# A minibinder against a Puccinia triticina 4'-phosphopantetheinyl transferase domain

The binder covers the edge and one face of a β-sheet in the target, along with a neighbouring helix and the N-terminal loop. The target is a 4'-phosphopantetheinyl transferase domain-containing protein from Puccinia triticina, and the sequence here may be just one domain of it. All structures and binding effects are computed rather than measured, so they may be mistaken.

Target sequence: MITAVPQSDVFLDRNFTEQELAYCRQSPDFSASLAGKWSAKEAAFKAMKTLSKGAGGAMKKIEILSGPSGPEIKLTGEASKVALEKGIKKFELGISHSNEVAMAFVVARR

Starting binder, 69 residues: QKKDKKDIILKFKLFDFSKEGKSGILSPALKESVEEIREKGIKKAKKVLKKNGFDISDEEIKKFMEEEQ

Here is the predicted structure of the unmutated complex.
Amino acid sequence: MITAVPQSDVFLDRNFTEQELAYCRQSPDFSASLAGKWSAKEAAFKAMKTLSKGAGGAMKKIEILSGPSGPEIKLTGEASKVALEKGIKKFELGISHSNEVAMAFVVARR
Amino acid sequence: QKKDKKDIILKFKLFDFSKEGKSGILSPALKESVEEIREKGIKKAKKVLKKNGFDISDEEIKKFMEEEQ
Repeated sequence: MITAVPQSDVFLDRNFTEQELAYCRQSPDFSASLAGKWSAKEAAFKAMKTLSKGAGGAMKKIEILSGPSGPEIKLTGEASKVALEKGIKKFELGISHSNEVAMAFVVARR
Repeated sequence: QKKDKKDIILKFKLFDFSKEGKSGILSPALKESVEEIREKGIKKAKKVLKKNGFDISDEEIKKFMEEEQ
């Protein structure tokens, strides 16, 4: 079983920054771009939640941006605080697509 | 001591982005896509881990994926 990413305005506004949404809207395939970012956010959240039982911040605080060498993770607010408290020095991220599926992995290093 | 494998966390997440946007039973084509993307993900993750000093086999990465999904 595989889960689809919701695309309602409420869900998008709650979980993505305007910068992220603008990027997705400029993409040739909005749904694919969105699913890639969501997969990355979910992987990062899981990595931080596994390190602690504290609240992971809102998914909007785990921002997936495009860098010169591919996707990058930027943490703000609660997410940044949690990562700092857990001693996480670096996140590495990869995003892949295949037809109608997006996958991301995150490597969190302490 | 502090630089063992416990200092690294690997997580994988997959999501469907088909036009229907419905969760459900995998069609044969979607199953093939999931299998393909898992293999791509393992190869990519292995490269990143090796760059960070961890030489982890495909089998070990597959176990992480099963345990964390």

The binder's strand, roughly residues 8 to 16, pairs with the target strand running from Ala102 to Ala108. Side chains on one side of it meet the target helix around Trp38, Glu42 and Lys46. Those on the other side join the binder's first helix in covering the target's Val101, Met103, Phe105 and Val107. Each candidate adds one mutation to the best design so far and is compared with that design.

## E36T

E36T leaves predicted binding about the same. Glu36, on the binder's first helix, hydrogen-bonds to the target's Ser98, whereas the shorter threonine only grazes it. That bond seems to be worth little, and Glu36 stays.

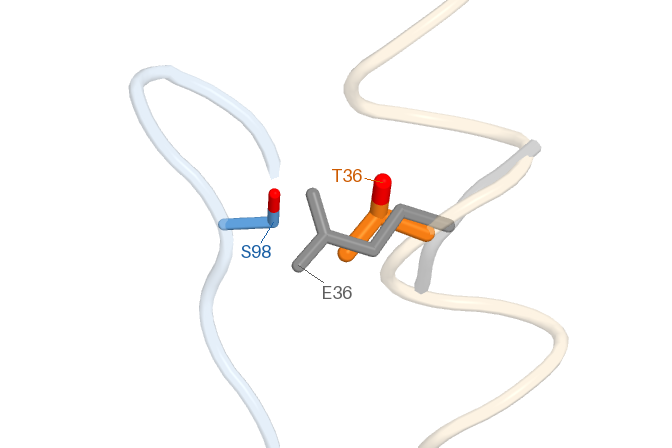
E36T beside the target's Ser98, with the old side chain in gray, the new one in orange and target residues in blue. Each close-up shows one of several predicted models, with close polar atoms joined by dashes; only those that persist from model to model count as bonds in the text.

## L14Y

Predicted binding holds level with L14Y. Tyrosine lies against the target's Val101 and Met103, just as leucine does at this strand position. Nearby, the binder's Phe15 and Leu26 lose touch with the target's N-terminal loop, and binder Asp16 is no longer close to target Glu100. The ring fits but finds no new partner, and the mutation is not kept.

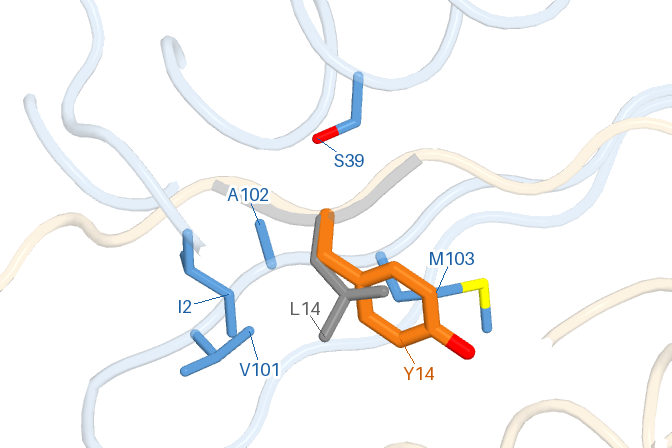
L14Y among target residues including Ile2, Val101 and Met103.

## K13H

K13H makes no real difference to predicted binding. Lys13 on the binder strand rests on the target's Ser39, Glu42 and Ala43, close to the like charge of Lys46. Histidine keeps that packing and hydrogen-bonds to Lys46, which also gains a salt bridge to binder Glu68. However, the binder's Leu10 and Phe15 lose some packing, which may offset the better charge arrangement. Lys13 remains.

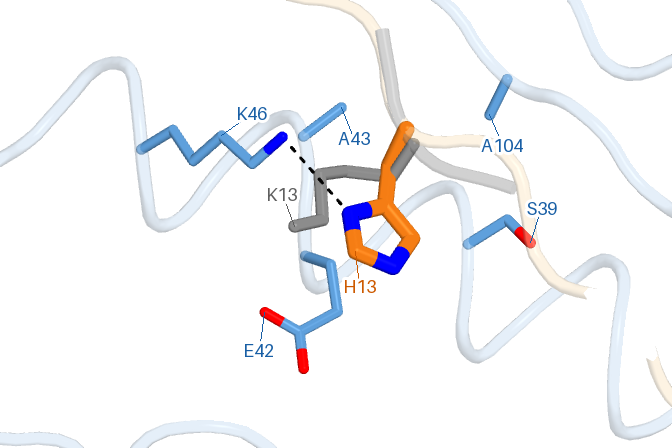
K13H with the target's Ser39, Glu42, Ala43, Lys46 and Ala104.

## F17W

With F17W, predicted binding is essentially unchanged. Phe17 sits in the loop just after the binder strand, between the target's Ser31, Ala32 and Ala35 and the turn from His97 to Ala102. Tryptophan touches the same residues and keeps the backbone hydrogen bond to target Glu100. The site appears to have room for a bigger ring without rewarding it, so phenylalanine stays.

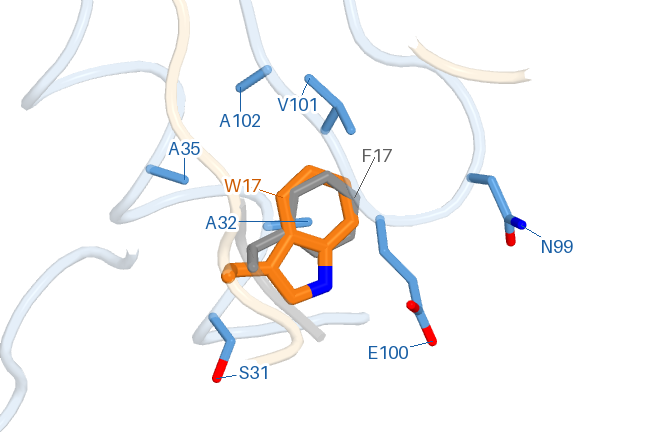
F17W between the target's Ser31, Ala32 and Ala35 and its Asn99 to Ala102.

## N52L

N52L is predicted neither to improve nor to impair binding. Asn52, on the binder's first helix, both touches and hydrogen-bonds to the target's Arg109. Leucine keeps the contact but cannot make the bond, and binder Val48 slips off target Val107. Neither loss seems to matter much here, and the mutation is set aside.

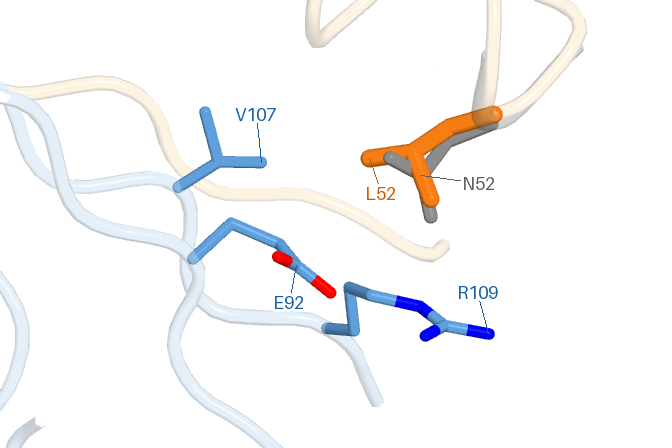
N52L near the target's Glu92, Val107 and Arg109.

## F15Y

Predicted binding after F15Y matches that of the best design so far. From the binder strand, Phe15 reaches the target's Thr3 and Val5 and the helix residues Trp38, Ser39 and Glu42. Tyrosine does the same and retains the backbone bond to target Ala102. Its hydroxyl picks up no hydrogen bond, which probably explains the tie. Phe15 is retained.

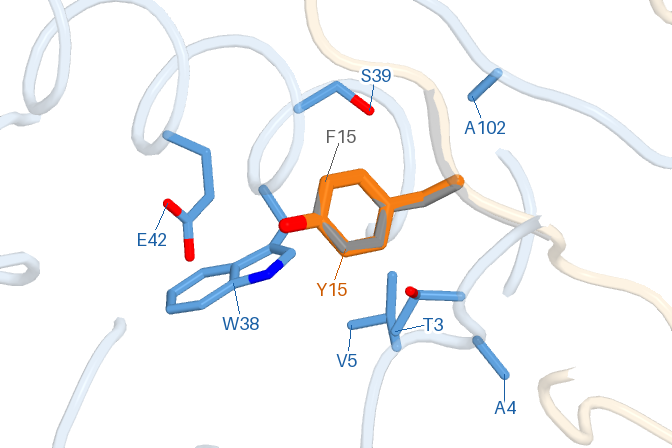
F15Y with target residues including Thr3, Val5, Trp38, Ser39 and Glu42.

## I9V

I9V has no clear effect on predicted binding. Ile9, near the start of the binder strand, leans on the target's Ala47 and pairs through its backbone with Ala108. Valine preserves both interactions and, although smaller, also touches target Thr50 and Leu51. These added contacts appear to contribute little, and Ile9 stays.

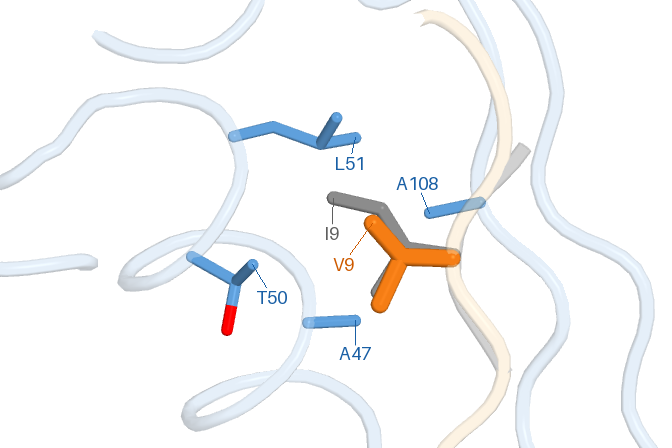
I9V beside the target's Ala47, Thr50, Leu51 and Ala108.

## I9F

I9F likewise leaves predicted binding where it was. The ring extends beyond isoleucine's contact with target Ala47 to reach Lys49, Ala108 and Arg110, with the backbone pairing intact. Since a smaller and a larger side chain fare alike, this looks more like an open edge than a pocket. The mutation is dropped.

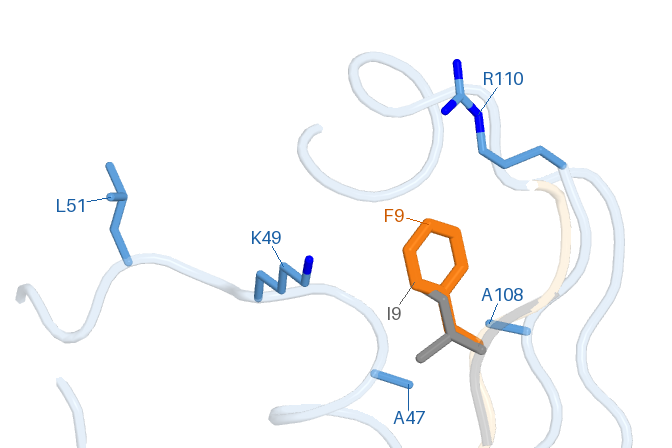
I9F with the target's Ala47, Lys49, Leu51, Ala108 and Arg110.

## G41Q

G41Q is predicted to improve binding. Gly41, on the binder's first helix, faces the target sheet but only brushes Met103 and Phe105. Glutamine reaches across to lie against the target's Ser96, Met103, Ala104 and Phe105, and forms hydrogen bonds to Ser96 and the backbone of Phe105. Binder Leu14 also gains contact with target Ile2.

The likely reason for the gain is that glutamine fills a gap while finding partners for its polar tip. It also suits a helix better than glycine does, and this candidate cannot separate those effects. It becomes the best design so far.

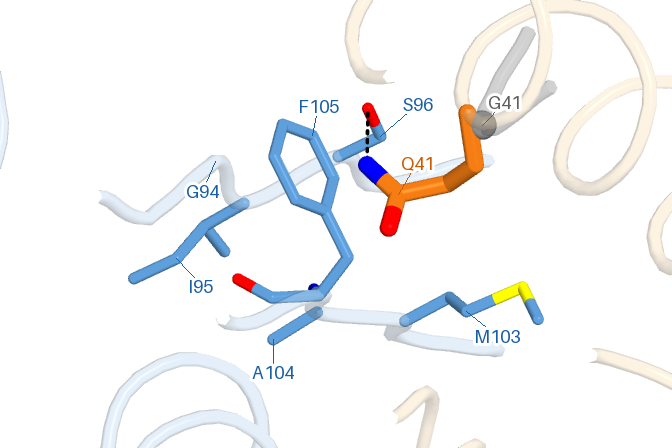
G41Q against target residues including Ser96, Met103, Ala104 and Phe105.

## F15R

On the design carrying Gln41, F15R gives about the same predicted binding. Arginine keeps the ring's contacts with target Val5 and Trp38, forms a salt bridge with Glu42 and hydrogen-bonds to Thr3. Packing on target Ser39 is lost, as is the backbone bond between binder Asp16 and target Val5. Polar gains may simply balance these losses, and Phe15 stays.

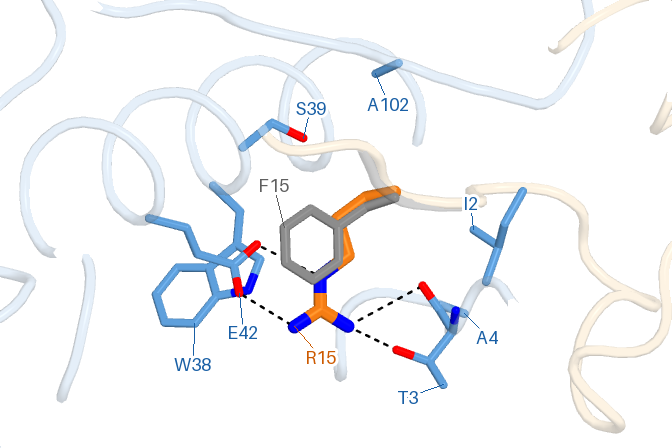
F15R among target residues including Thr3, Trp38, Ser39 and Glu42.

## I9D

Predicted binding is little altered by I9D. Aspartate gives up isoleucine's contact with target Ala47, leaving only the backbone bond to Ala108. All the residues tried at binder position 9 share that bond, which suggests that the main chain matters more here than the side chain. Ile9 is kept.

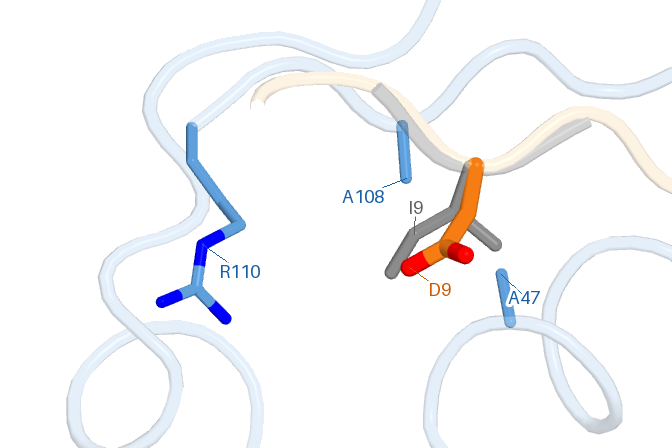
I9D near the target's Ala47, Ala108 and Arg110.

## D16S

Predicted binding is stronger with D16S. Asp16, at the end of the binder strand, touches the target's Ile2 and makes backbone bonds to Thr3 and Val5, but its negative charge lies close to target Glu100. Serine keeps those contacts and carries no charge.

Relief of repulsion is the plausible explanation, though perhaps not all of it, since L14Y also separates the two acids and brings no net gain. The design with Gln41 and Ser16 is now the best so far.

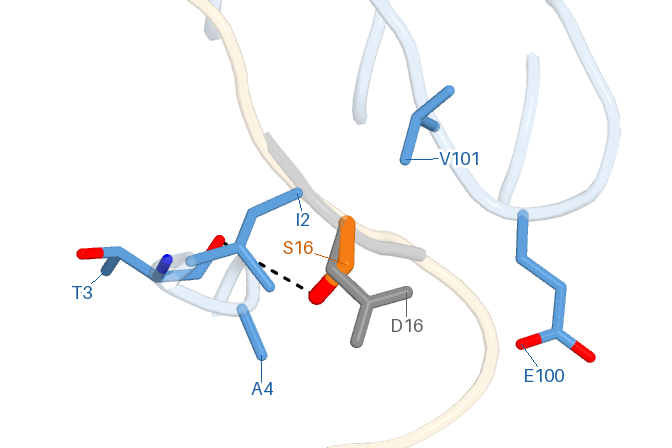
D16S with the target's Ile2, Thr3, Ala4, Glu100 and Val101.

## F15R revisited

Tried again with Ser16 in place, F15R still does not shift predicted binding. Arginine covers the same target residues as phenylalanine, namely Thr3, Val5, Trp38, Ser39 and Glu42, and again forms the salt bridge to Glu42. The binder gains contacts at the target's N-terminus, while its Leu30 and Arg38 lose theirs with target Val101 and Met103. Position 15 seems to accept either a ring or a long basic side chain, and phenylalanine remains.

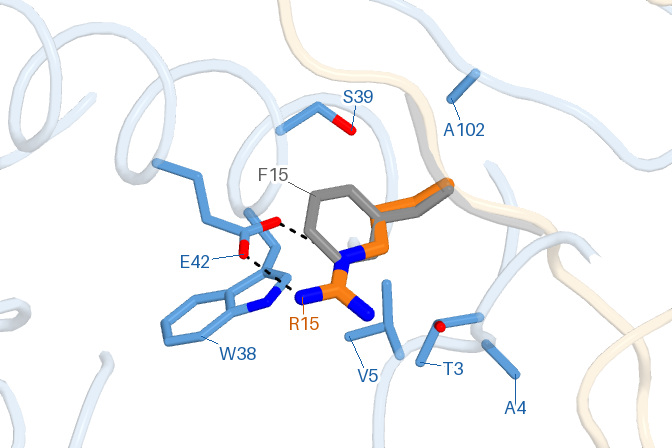
F15R with target residues including Thr3, Val5, Trp38, Ser39 and Glu42.

## G21A

G21A is neutral for predicted binding. Gly21 lies in the loop between the binder's strand and first helix, with no consistent target contact. The added methyl group only skims target Ile2, and binder Ile37 loses contact with target Ser98. The position is probably too peripheral for so small a change to count, and glycine stays.

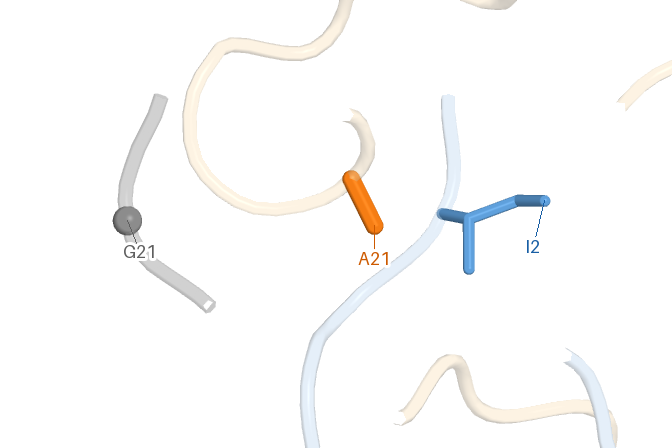
G21A near the target's Ile2, with the old binder laid onto the new pose.

## F17L

F17L is predicted to impair binding. Leucine still meets the target's Ala32, Ala35 and Glu100 to Ala102, and picks up Asn99, but it no longer reaches Ser31. Despite a few new contacts nearby, the binder also loses Ser16's backbone bond to target Val5, Leu30's packing on Val101 and Glu36's bond to Ser98.

Given that tryptophan is tolerated on the starting design, a broad aromatic ring may be needed to fill this site and steady its surroundings. The mutation is rejected.

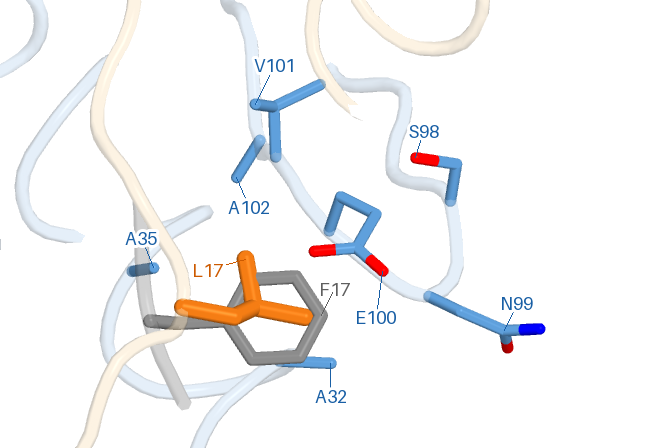
F17L between the target's Ala32 and Ala35 and its Ser98 to Ala102.

## K44E

K44E reverses a charge with no appreciable change in predicted binding. Lys44, on the binder's first helix, rests on target Phe105 and hydrogen-bonds to the backbone of Ile95. Glutamate keeps the packing but loses the bond, and binder Gln41 stops packing against Phe105. The lysine's bond appears dispensable, but the swap offers nothing and is not kept.

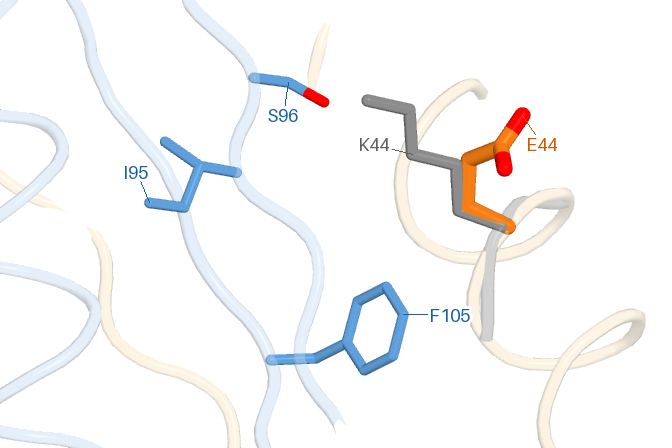
K44E beside the target's Ile95, Ser96 and Phe105.

## K40L

Predicted binding stays much the same with K40L. Lys40, a helical turn earlier on the binder, touches the target's Ser96 and hydrogen-bonds to the backbone of His97. Leucine makes only glancing contact with Ser96, and binder Ile37 loses touch with target Ser98. Water may readily replace such a bond at the rim of the interface. Lys40 stays.

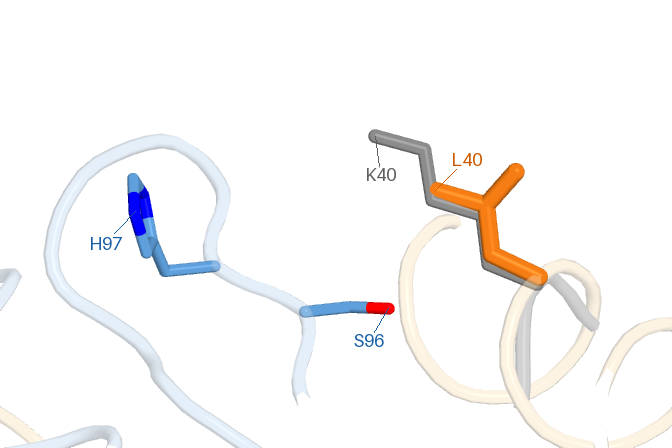
K40L next to the target's Ser96 and His97.

## D7N

D7N produces no notable change in predicted binding. Asp7, just before the binder strand, meets the target only through a backbone bond to Arg110, and asparagine makes the same bond. The charge seems unimportant here, and the mutation is not carried forward.

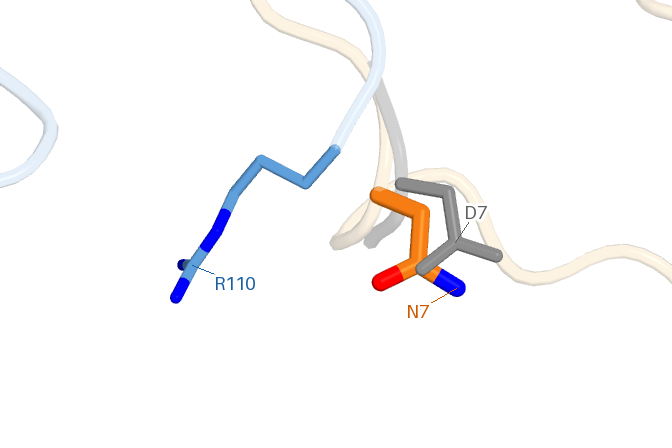
D7N beside the target's Arg110.

## The final design

The best design overall is D16S/G41Q. Its predicted binding is far stronger than that of the starting design, and its interface is modelled with confidence.

Final binder: QKKDKKDIILKFKLFSFSKEGKSGILSPALKESVEEIREKQIKKAKKVLKKNGFDISDEEIKKFMEEEQ

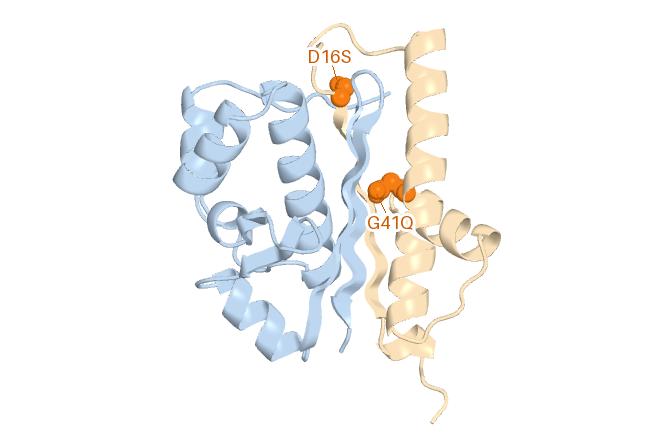
The whole final complex, with the target in pale blue, the binder in pale orange and the side chains changed by D16S/G41Q as orange spheres.

## What this target wants from a binder

The predictions favor a binder strand paired with the target's Ala102 to Ala108, extended by backbone bonds to Thr3, Val5, Glu100 and Arg110. Beside it, the binder's Ile8, Leu10, Phe12, Leu14, Ile37, Ala45, Val48 and Leu49 form a nonpolar cover over the target's Val101, Met103, Phe105 and Val107. Of these, only position 14 is varied, so their importance is inferred from the structure.

The clearest preferences are at binder positions 41, 16 and 17. Position 41 favors a side chain such as glutamine that reaches the sheet and hydrogen-bonds to the target's Ser96 and Phe105 backbone. Position 16 favors a small uncharged residue such as serine near target Glu100. Position 17 favors an aromatic ring against the target's Ala32, Ala35 and Val101.

Other binder positions are more permissive. Phenylalanine, tyrosine and arginine all serve at 15, and position 9 accepts varied size and charge. Individual side-chain hydrogen bonds at 36, 40, 44 and 52 can each be lost at little predicted cost, while new bonds at 13 and 15 bring no predicted gain.

The features the predictions disfavor are an unfilled gap at binder position 41, a negative charge at 16 beside the target's Glu100, and a smaller aliphatic side chain in place of the ring at 17.